User: How can a nanobody grip a site that combines the polar backbone of a strand with a helix bearing both greasy and acidic side chains? The target is a HicB-like antitoxin domain-containing protein from Chloroflexota.

Target: MDFAKILQSKLEADGSMRHILLYTDEDGAWCASVPSLPGCHSQGATREETLVNIKEAIALYVEALKEDGVPVPDEPEIMVLEQV

Starting nanobody: QVQLQESGGGTVQPGGSLKLSCSAAPEISFSKQSMGWFRQAPGQEREFVAGIGWGGRIKYYADSVKGRFTISRDNAMNAVYLQMNSVKAEDTAVYYCAASKRSFIVIFEKLYDYWGQGTQVTVSS

Computed backbone of the complex, before any changes:
Amino acid sequence: MDFAKILQSKLEADGSMRHILLYTDEDGAWCASVPSLPGCHSQGATREETLVNIKEAIALYVEALKEDGVPVPDEPEIMVLEQV
Amino acid sequence: QVQLQESGGGTVQPGGSLKLSCSAAPEISFSKQSMGWFRQAPGQEREFVAGIGWGGRIKYYADSVKGRFTISRDNAMNAVYLQMNSVKAEDTAVYYCAASKRSFIVIFEKLYDYWGQGTQVTVSS
């Protein structure tokens, strides 16, 4: 298996656009993370399933922050993935 | 009614190691569940420790345990494990296994559907 490729994408969730990182692990499974929301991750057998799951995860993550009275992190207008 | 059961808790010296296990009643199939470990120290709120997605692909760790703890799963044994290495006094807590019906990992306990009763881990010299 090749190294997972990381794709940066945007999707609508909770009424706003969020940057997500989409990638495959060494076994070829699809994974997603949300850089602006630490600890918000999803997985799926396909890219499409993973996007559905991360959208739901984002919505629930944001709801939990609001219920706790914690400000929802802003989404930067531009986000750049750099290999260092 | 769904039950998770933790085991493997006990007393361990600082710098030592301990492995926690979580098993489920037959109606829970771990192969379709995201699993997490949480812990609660005296006087503290329960906090996220580690999570693992179905199939074991995604693993996420709280900053306080990164590099020291490893979460894993064994679907044939219907079990999830937390390997605790280089333990510190701050790791003393009741550890809880939790499962989610959903295919994602998030750090908030309110998003987990099934919980065990907890197992005590005590780090003392």
């Amino acid at each position: 298996m090749d190294f997972a490729k990381i794709l940066q994408s945007k999707l609508e969730a909770d009424g706003s656009m969020r940057h997500i990182l989409l990638y495959t692990d060494e076994d070829g499974a699809w994974c997603a993370s949300v850089p602006s929301l630490p600890g918000c991750h999803s997985q799926g057998a396909t890219r499409e399933e993973t996007l559905v799951n991360i959208k739901e995860a984002i919505a629930l993550y944001v709801e939990a922050l609001k219920e706790d009275g914690v400000p929802v992190p802003d989404e930067p207008e531009i986000m750049v993935l750099e290999q260092v | 009614q769904v039950q998770l059961q933790e085991s493997g808790g006990g007393t361990v010296q600082p710098g030592g190691s301990l492995k926690l296990s979580c098993s489920a009643a037959p109606e829970i199939s771990f192969s379709k569940q995201s699993m997490g470990w949480f812990r609660q120290a005296p006087g503290q709120e329960r906090e996220f420790v580690a999570g693992i997605g179905w199939g074991g692909r995604i693993k996420y760790y709280a900053d306080s345990v990164k590099g020291r703890f490893t979460i894993s799963r064994d679907n044939a044994m219907n079990a999830v494990y937390l390997q605790m290495n280089s333990v510190k006094a701050e790791d003393t807590a009741v550890y809880y296994c939790a499962a989610s019906k959903r295919s994602f990992i998030v750090i908030f306990e309110k998003l987990y559907d099934y919980w065990g009763q907890g197992t005590q881990v005590t780090v003392s010299s």

Advisor: It has to replace the hydrogen bonds to water that it displaces while covering nonpolar surface. In the starting model, CDR3 pairs with the backbone of target Gly39, His41 and Gln43 and lies against the helix, with CDR2 alongside. None of these binders has been made or assayed; all structures and binding effects are predictions. Numbering is sequential along each chain, not by an antibody scheme.

User: Does changing binder tryptophan 54 to leucine, valine 106 to leucine and lysine 110 to arginine weaken or strengthen binding?

Advisor: Neither; predicted binding is steady. Leu54 gives up target Gly44, Leu106 reaches target Leu60, and Arg110 adds a hydrogen bond to the backbone of target Ala64. These effects may cancel, or each may be small. The start remains the best design so far, the base for the next step.

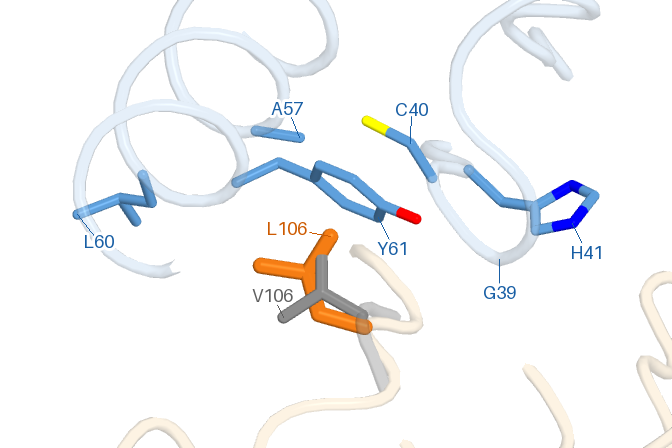
Valine 106 to leucine near target Cys40, Leu60 and Tyr61, with the old side chain gray, the new one orange and target residues blue. In every panel, a dashed line is a polar contact in that particular model; the description keeps to bonds found in a majority of the models.

User: Can I order glycine 53 to asparagine, tyrosine 60 to threonine and serine 103 to glutamine together without losing binding?

Advisor: No, binding is predicted to drop, so they are discarded. Beforehand, Tyr60 rests against target Gly39 and His41, while Gly53 grazes target Gln43 and Ser103 pairs with its backbone. The variant cannot be placed reliably, leaving the cause open.

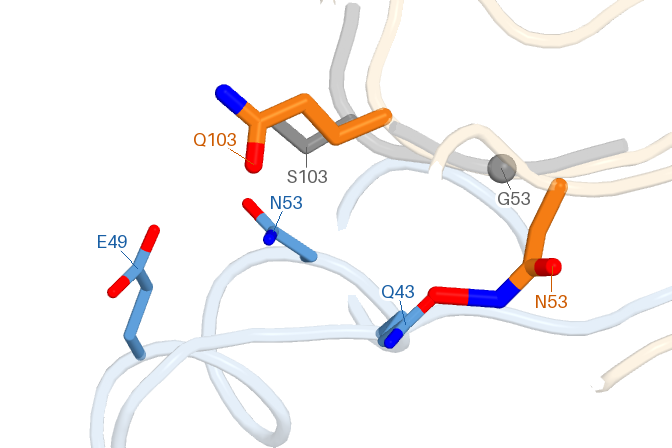
Serine 103 to glutamine and glycine 53 to asparagine, with target Gln43, Glu49 and Asn53.

User: Is arginine 57 to glycine, serine 103 to aspartate and lysine 110 to arginine a gain, a loss or neutral?

Advisor: A predicted gain, and all three carry forward. Gly57 nearly lets go of target Asp25. Asp103 keeps the backbone pairing, though near the like charge of target Glu49, and Arg110 preserves the salt bridges to target Glu67 and Asp68. Binder Ile107 newly meets target Tyr61, which may help, but no single change can take the credit.

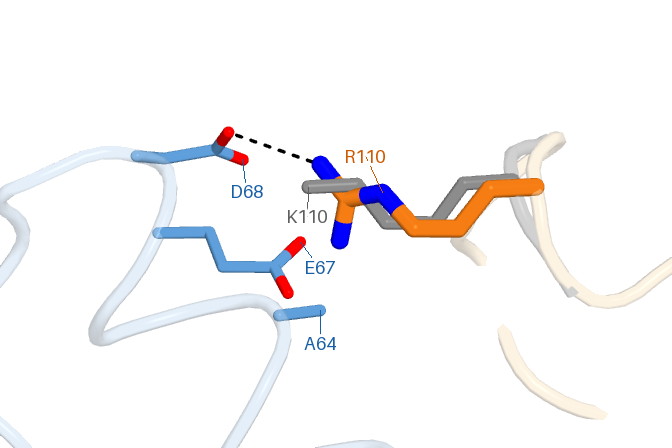
Lysine 110 to arginine beside target Ala64, Glu67 and Asp68.

User: Which way does affinity move with tyrosine 60 to asparagine?

Advisor: Downward, by prediction, so tyrosine stays. Asn60 still touches target His41 but loses the packing and hydrogen bond at target Gly39. It is probably too short to reach the backbone that tyrosine reaches.

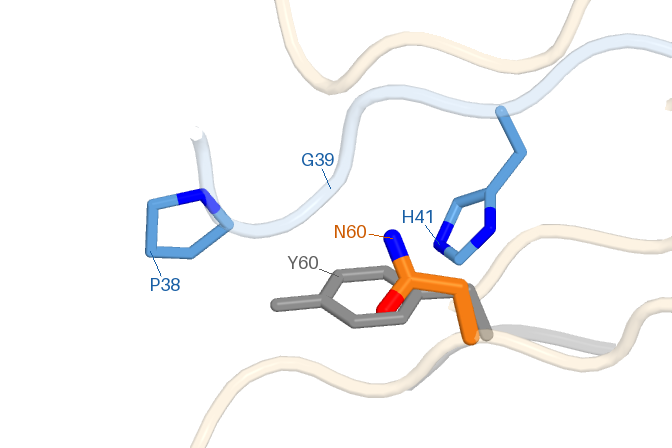
Tyrosine 60 to asparagine near target Pro38, Gly39 and His41.

User: Are glycine 53 to threonine, arginine 110 to lysine and leucine 111 to glutamate expected to increase affinity?

Advisor: No; a large decrease is expected, and none is kept. No dependable bound structure emerges. Glutamate would put a charge where Leu111 meets the nonpolar target Leu60, and threonine might crowd target Gln43, but both explanations are inferences.

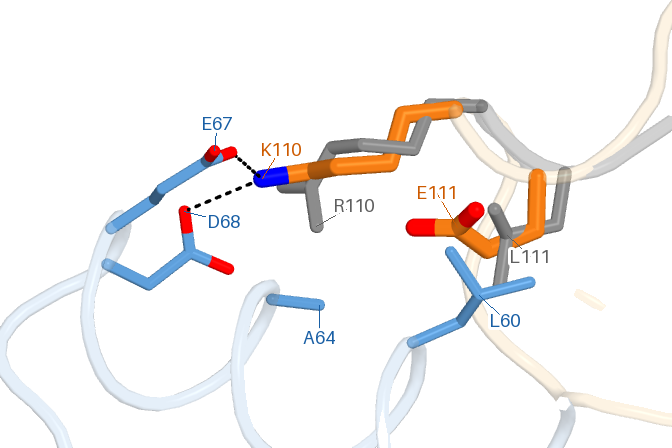
Arginine 110 to lysine and leucine 111 to glutamate, with target Leu60, Ala64, Glu67 and Asp68.

User: Does isoleucine 105 to leucine weaken or strengthen binding?

Advisor: It strengthens predicted binding and is kept. Leu105 retains the backbone pairing with target His41 and now also nestles against that residue. Moving the side chain's branch away from the backbone probably improves the fit. Binder Gly55 also gains a hydrogen bond to target Gln43.

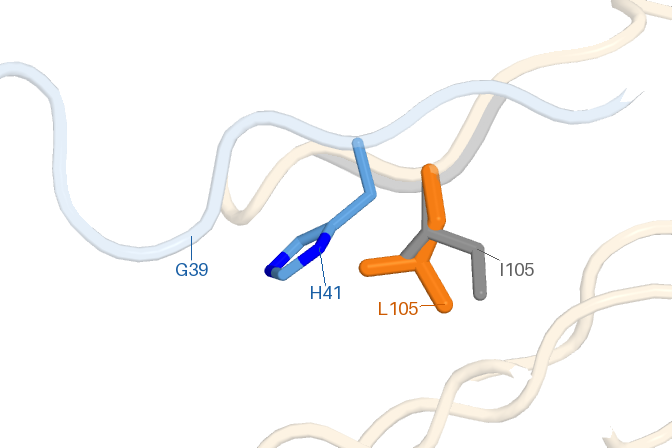
Isoleucine 105 to leucine beside target Gly39 and His41.

User: Can I order glycine 53 to glutamate without worrying about binding?

Advisor: No, modelled binding drops, so glycine stays. Glu53 contacts target Ser42 and bonds to the backbone of target Gln43, but binder Trp54 loses its own bond to Gln43 and its contact with target Ala29. The added side chain seems to dislodge its neighbour.

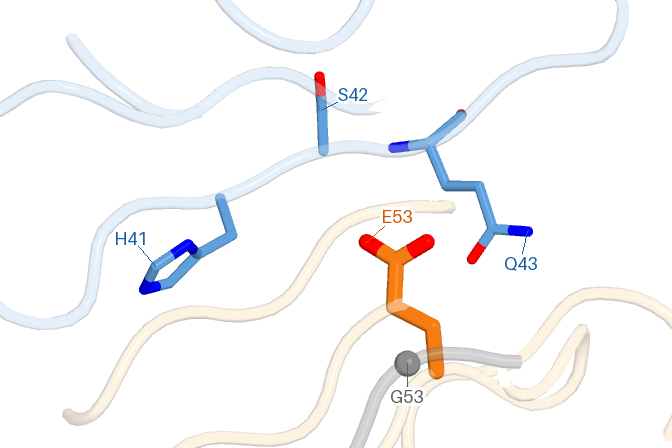
Glycine 53 to glutamate near target His41, Ser42 and Gln43.

User: Label valine 106 to leucine plus leucine 111 to phenylalanine as gain, loss or neutral.

Advisor: A computed gain; both join the best design so far. Leu106 keeps valine's partners, target Cys40 and Tyr61, while Phe111 spreads from target Leu60 to Ala64. Broader coverage of the helix may outweigh the hydrogen bonds lost by binder Gly55 and Ile107, though neither change is isolated.

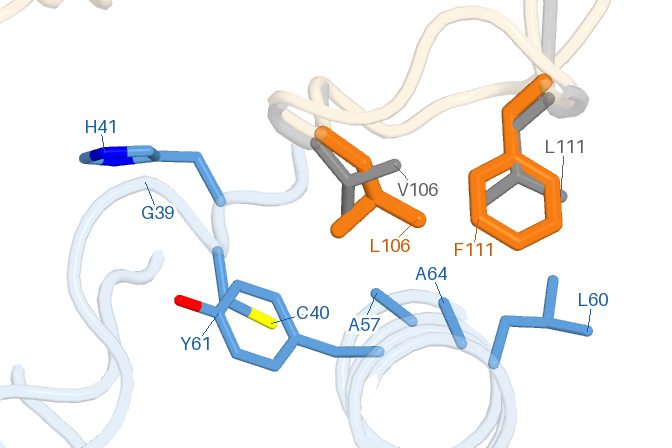
Valine 106 to leucine and leucine 111 to phenylalanine, with target Cys40, Leu60, Tyr61 and Ala64.

User: Where does affinity go with phenylalanine 104 to leucine, arginine 110 to tyrosine and phenylalanine 111 to leucine?

Advisor: Downward in the prediction, so they are set aside. Leu104 picks up target Asn53 but loses Ser42 and Leu60. Uncharged Tyr110 cannot form the salt bridges, and Leu111 withdraws from target Ala64. Any of these could contribute.

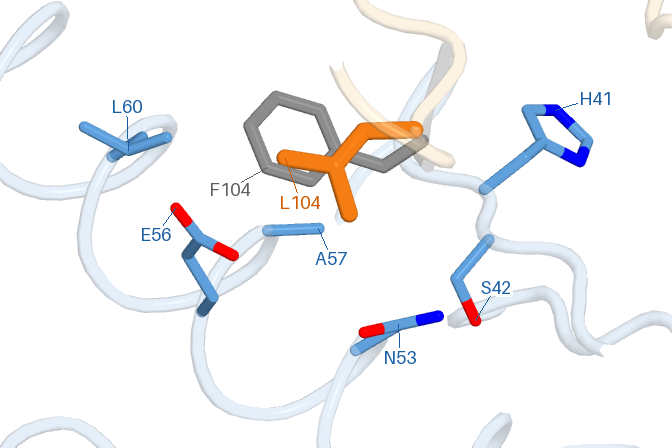
Phenylalanine 104 to leucine among target Ser42, Asn53, Glu56, Ala57 and Leu60.

User: Is leucine 106 to phenylalanine expected to increase affinity?

Advisor: No; a decrease is expected, and leucine stays. The ring additionally reaches target Ala57 and Leu60, but binder Ile107 loses target Tyr61. The extra bulk may shift the loop, costing more than the new contacts provide.

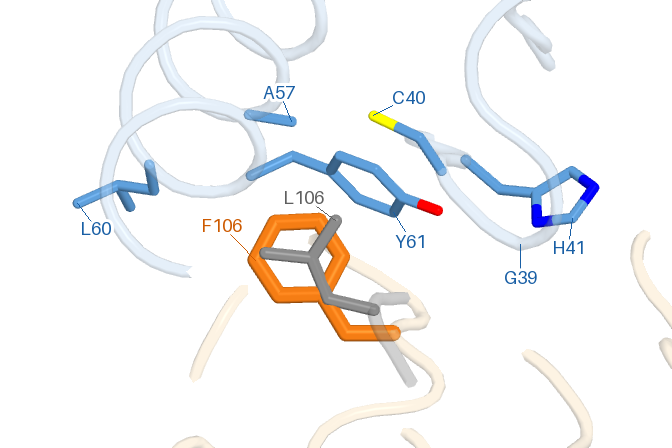
Leucine 106 to phenylalanine among target Cys40, Ala57, Leu60 and Tyr61.

User: Do glycine 55 to asparagine and aspartate 103 to glycine weaken or strengthen binding?

Advisor: Neither; computed binding holds, and they are not adopted. Asn55 hydrogen-bonds to target Asp25. Gly103 sheds both the contact with target Asn53 and the charge near target Glu49, yet still pairs with target Gln43, since that bond uses only backbone atoms.

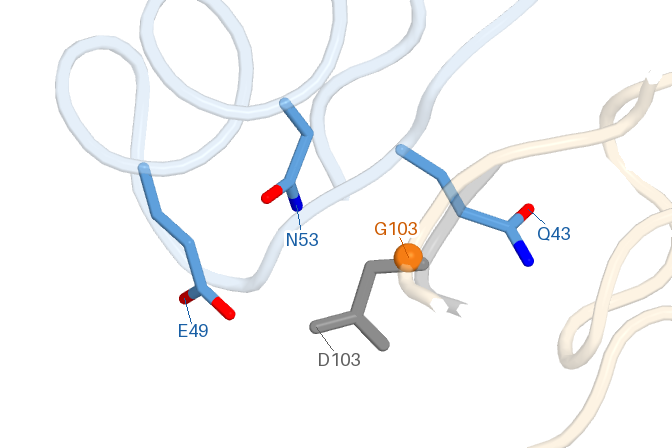
Aspartate 103 to glycine near target Gln43, Glu49 and Asn53.

User: Can I order glycine 55 to proline, phenylalanine 104 to lysine and leucine 106 to threonine and still keep binding?

Advisor: No, predicted binding falls sharply, so the step is rejected. The variant has no trustworthy placement on the target. Plausibly, charged and polar groups suit neither Phe104's seat by target Ala57 and Leu60 nor Leu106's by target Cys40 and Tyr61. Proline could also distort CDR2.

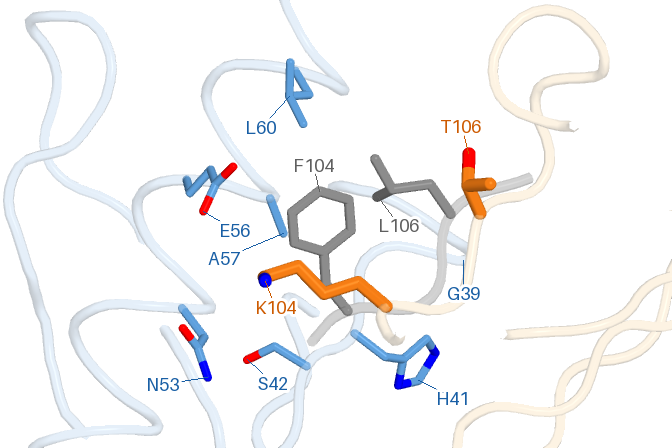
Phenylalanine 104 to lysine and leucine 106 to threonine, with target Ser42, Glu56, Ala57 and Leu60.

User: Would you label tryptophan 54 to arginine a gain, a loss or neutral?

Advisor: Neutral, as modelled, and tryptophan stays. Arg54 loses target Ala29 and Gly44 but still lies against target Gln43 and bonds to it through the backbone. That suggests the large ring is dispensable.

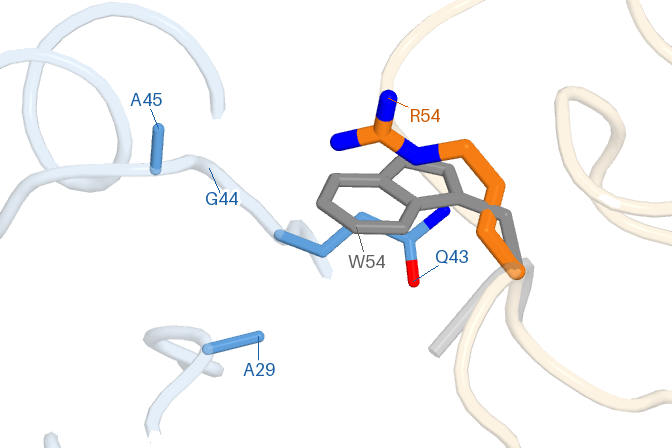
Tryptophan 54 to arginine near target Ala29, Gln43 and Gly44.

User: Which direction does affinity take with phenylalanine 30 to isoleucine, serine 100 to glycine and isoleucine 107 to proline?

Advisor: Upward, by prediction, and all three carry forward. Binder positions 30 and 100 make no lasting target contact before or after, and Pro107 keeps target Gly39 and Tyr61. Binder Leu106 gains target Leu60, while binder Arg102 trades a salt bridge with target Glu56 for a backbone bond to target Gln43. The contacts offer no clear explanation; altered loop shape is one possibility.

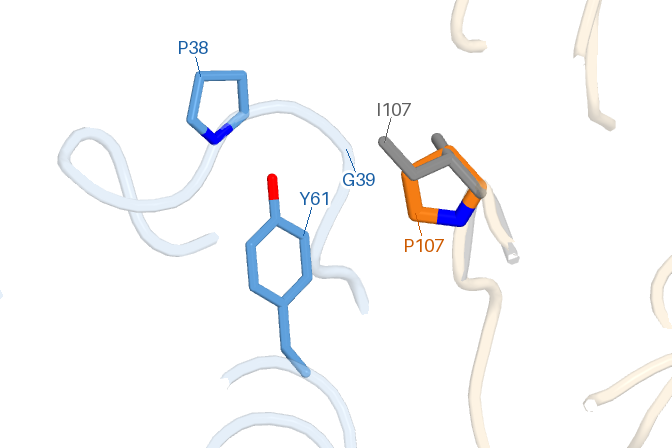
Isoleucine 107 to proline beside target Pro38, Gly39 and Tyr61.

User: Should glycine 57 to arginine with arginine 110 to leucine increase affinity?

Advisor: No; a large decrease is expected, so both are dropped. Arg57 meets target Asp25 but forfeits the backbone bond that Gly57 now makes to target Tyr23. Leu110 loses target Ala64 and the salt bridges to Glu67 and Asp68. Lost charge pairing probably matters, although this step cannot separate the changes.

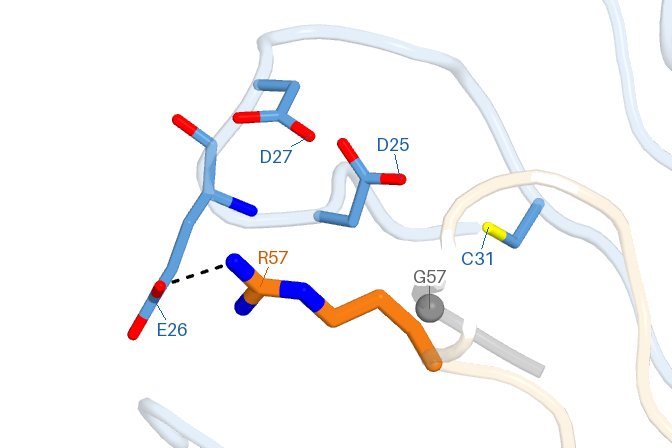
Glycine 57 to arginine near target Asp25, Glu26, Asp27 and Cys31.

User: Do glutamine 33 to tyrosine and glycine 55 to asparagine weaken or strengthen binding?

Advisor: Neither; the prediction is level, and the best design so far stands. Binder position 33 still has no stable contact. Asn55 hydrogen-bonds to target Asp25, Asp27 and Gln43, while binder Trp54 loses target Ala29 and Gly44, and binder Ser34 its bond to target Gln43. The new bonds may merely repay those losses and the displaced water.

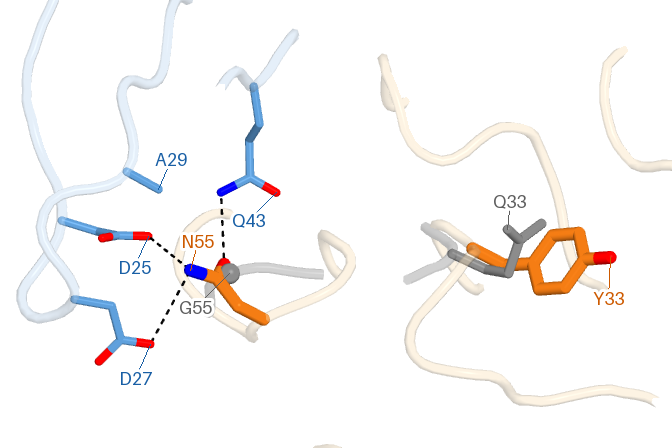
Glycine 55 to asparagine and glutamine 33 to tyrosine, with target Asp25, Asp27, Ala29 and Gln43.

User: Can I order glycine 53 to tyrosine without losing binding?

Advisor: No, a large drop is predicted, and glycine stays. Like glutamate, Tyr53 engages target Ser42 and Gln43, while binder Trp54 loses target Ala29 and its backbone bond to target Gln43. Binder Ser34 loses its hydrogen bond too. Crowding is again the likely cause.

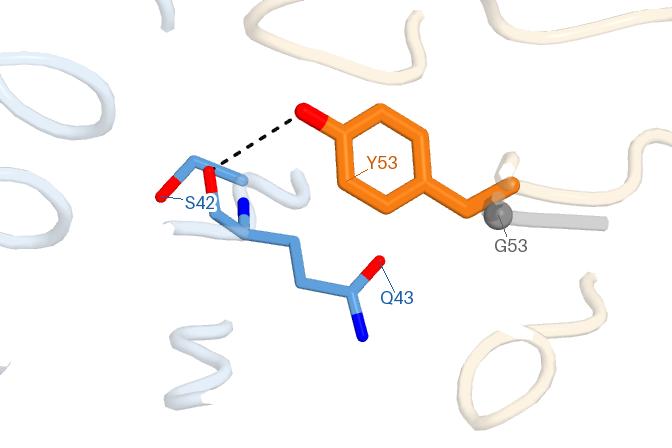
Glycine 53 to tyrosine beside target Ser42 and Gln43.

User: Which design comes out best overall?

Advisor: The one carrying Ile30, Gly57, Gly100, Asp103, Leu105, Leu106, Pro107, Arg110 and Phe111. Its interface is modelled with confidence, and it is predicted to bind far better than the start.

Final nanobody: QVQLQESGGGTVQPGGSLKLSCSAAPEISISKQSMGWFRQAPGQEREFVAGIGWGGGIKYYADSVKGRFTISRDNAMNAVYLQMNSVKAEDTAVYYCAAGKRDFLLPFERFYDYWGQGTQVTVSS

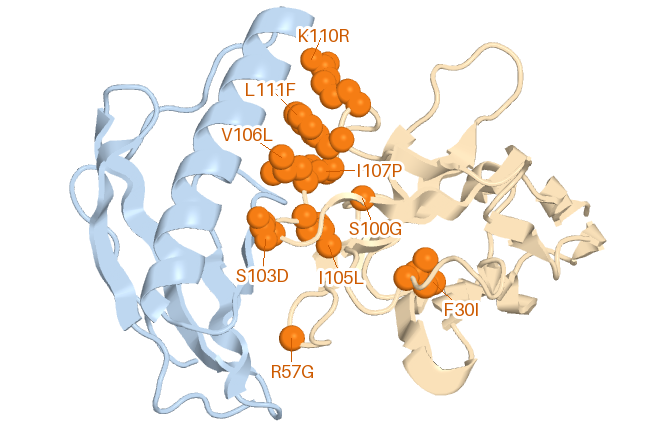
The final complex, with the target pale blue, the binder pale orange and side chains that differ from the start as orange spheres.

User: What does this target want from a binder?

Advisor: The predictions favor a CDR3 whose backbone at 103 and 105 pairs with target Gln43 and His41, with leucine preferred to isoleucine at 105. Against the helix, they favor nonpolar binder residues: phenylalanine at 104, 108 and 111, a medium aliphatic chain at 106, and proline or isoleucine at 107. A positive side chain at 110 complements target Glu67 and Asp68. In CDR2, they favor glycine at 53, tyrosine at 60 and probably glycine at 57, while 54 tolerates substitution. Several preferences rest on grouped changes, and that at 108 on contacts alone.

They disfavor a side chain at binder 53, shortening 60 to asparagine and enlarging 106 to phenylalanine. Less certainly, they disfavor polar groups at 104, 106 or 111 and losing the charge at 110. Added contacts appear to help only when they do not cost neighbouring residues more than they bring.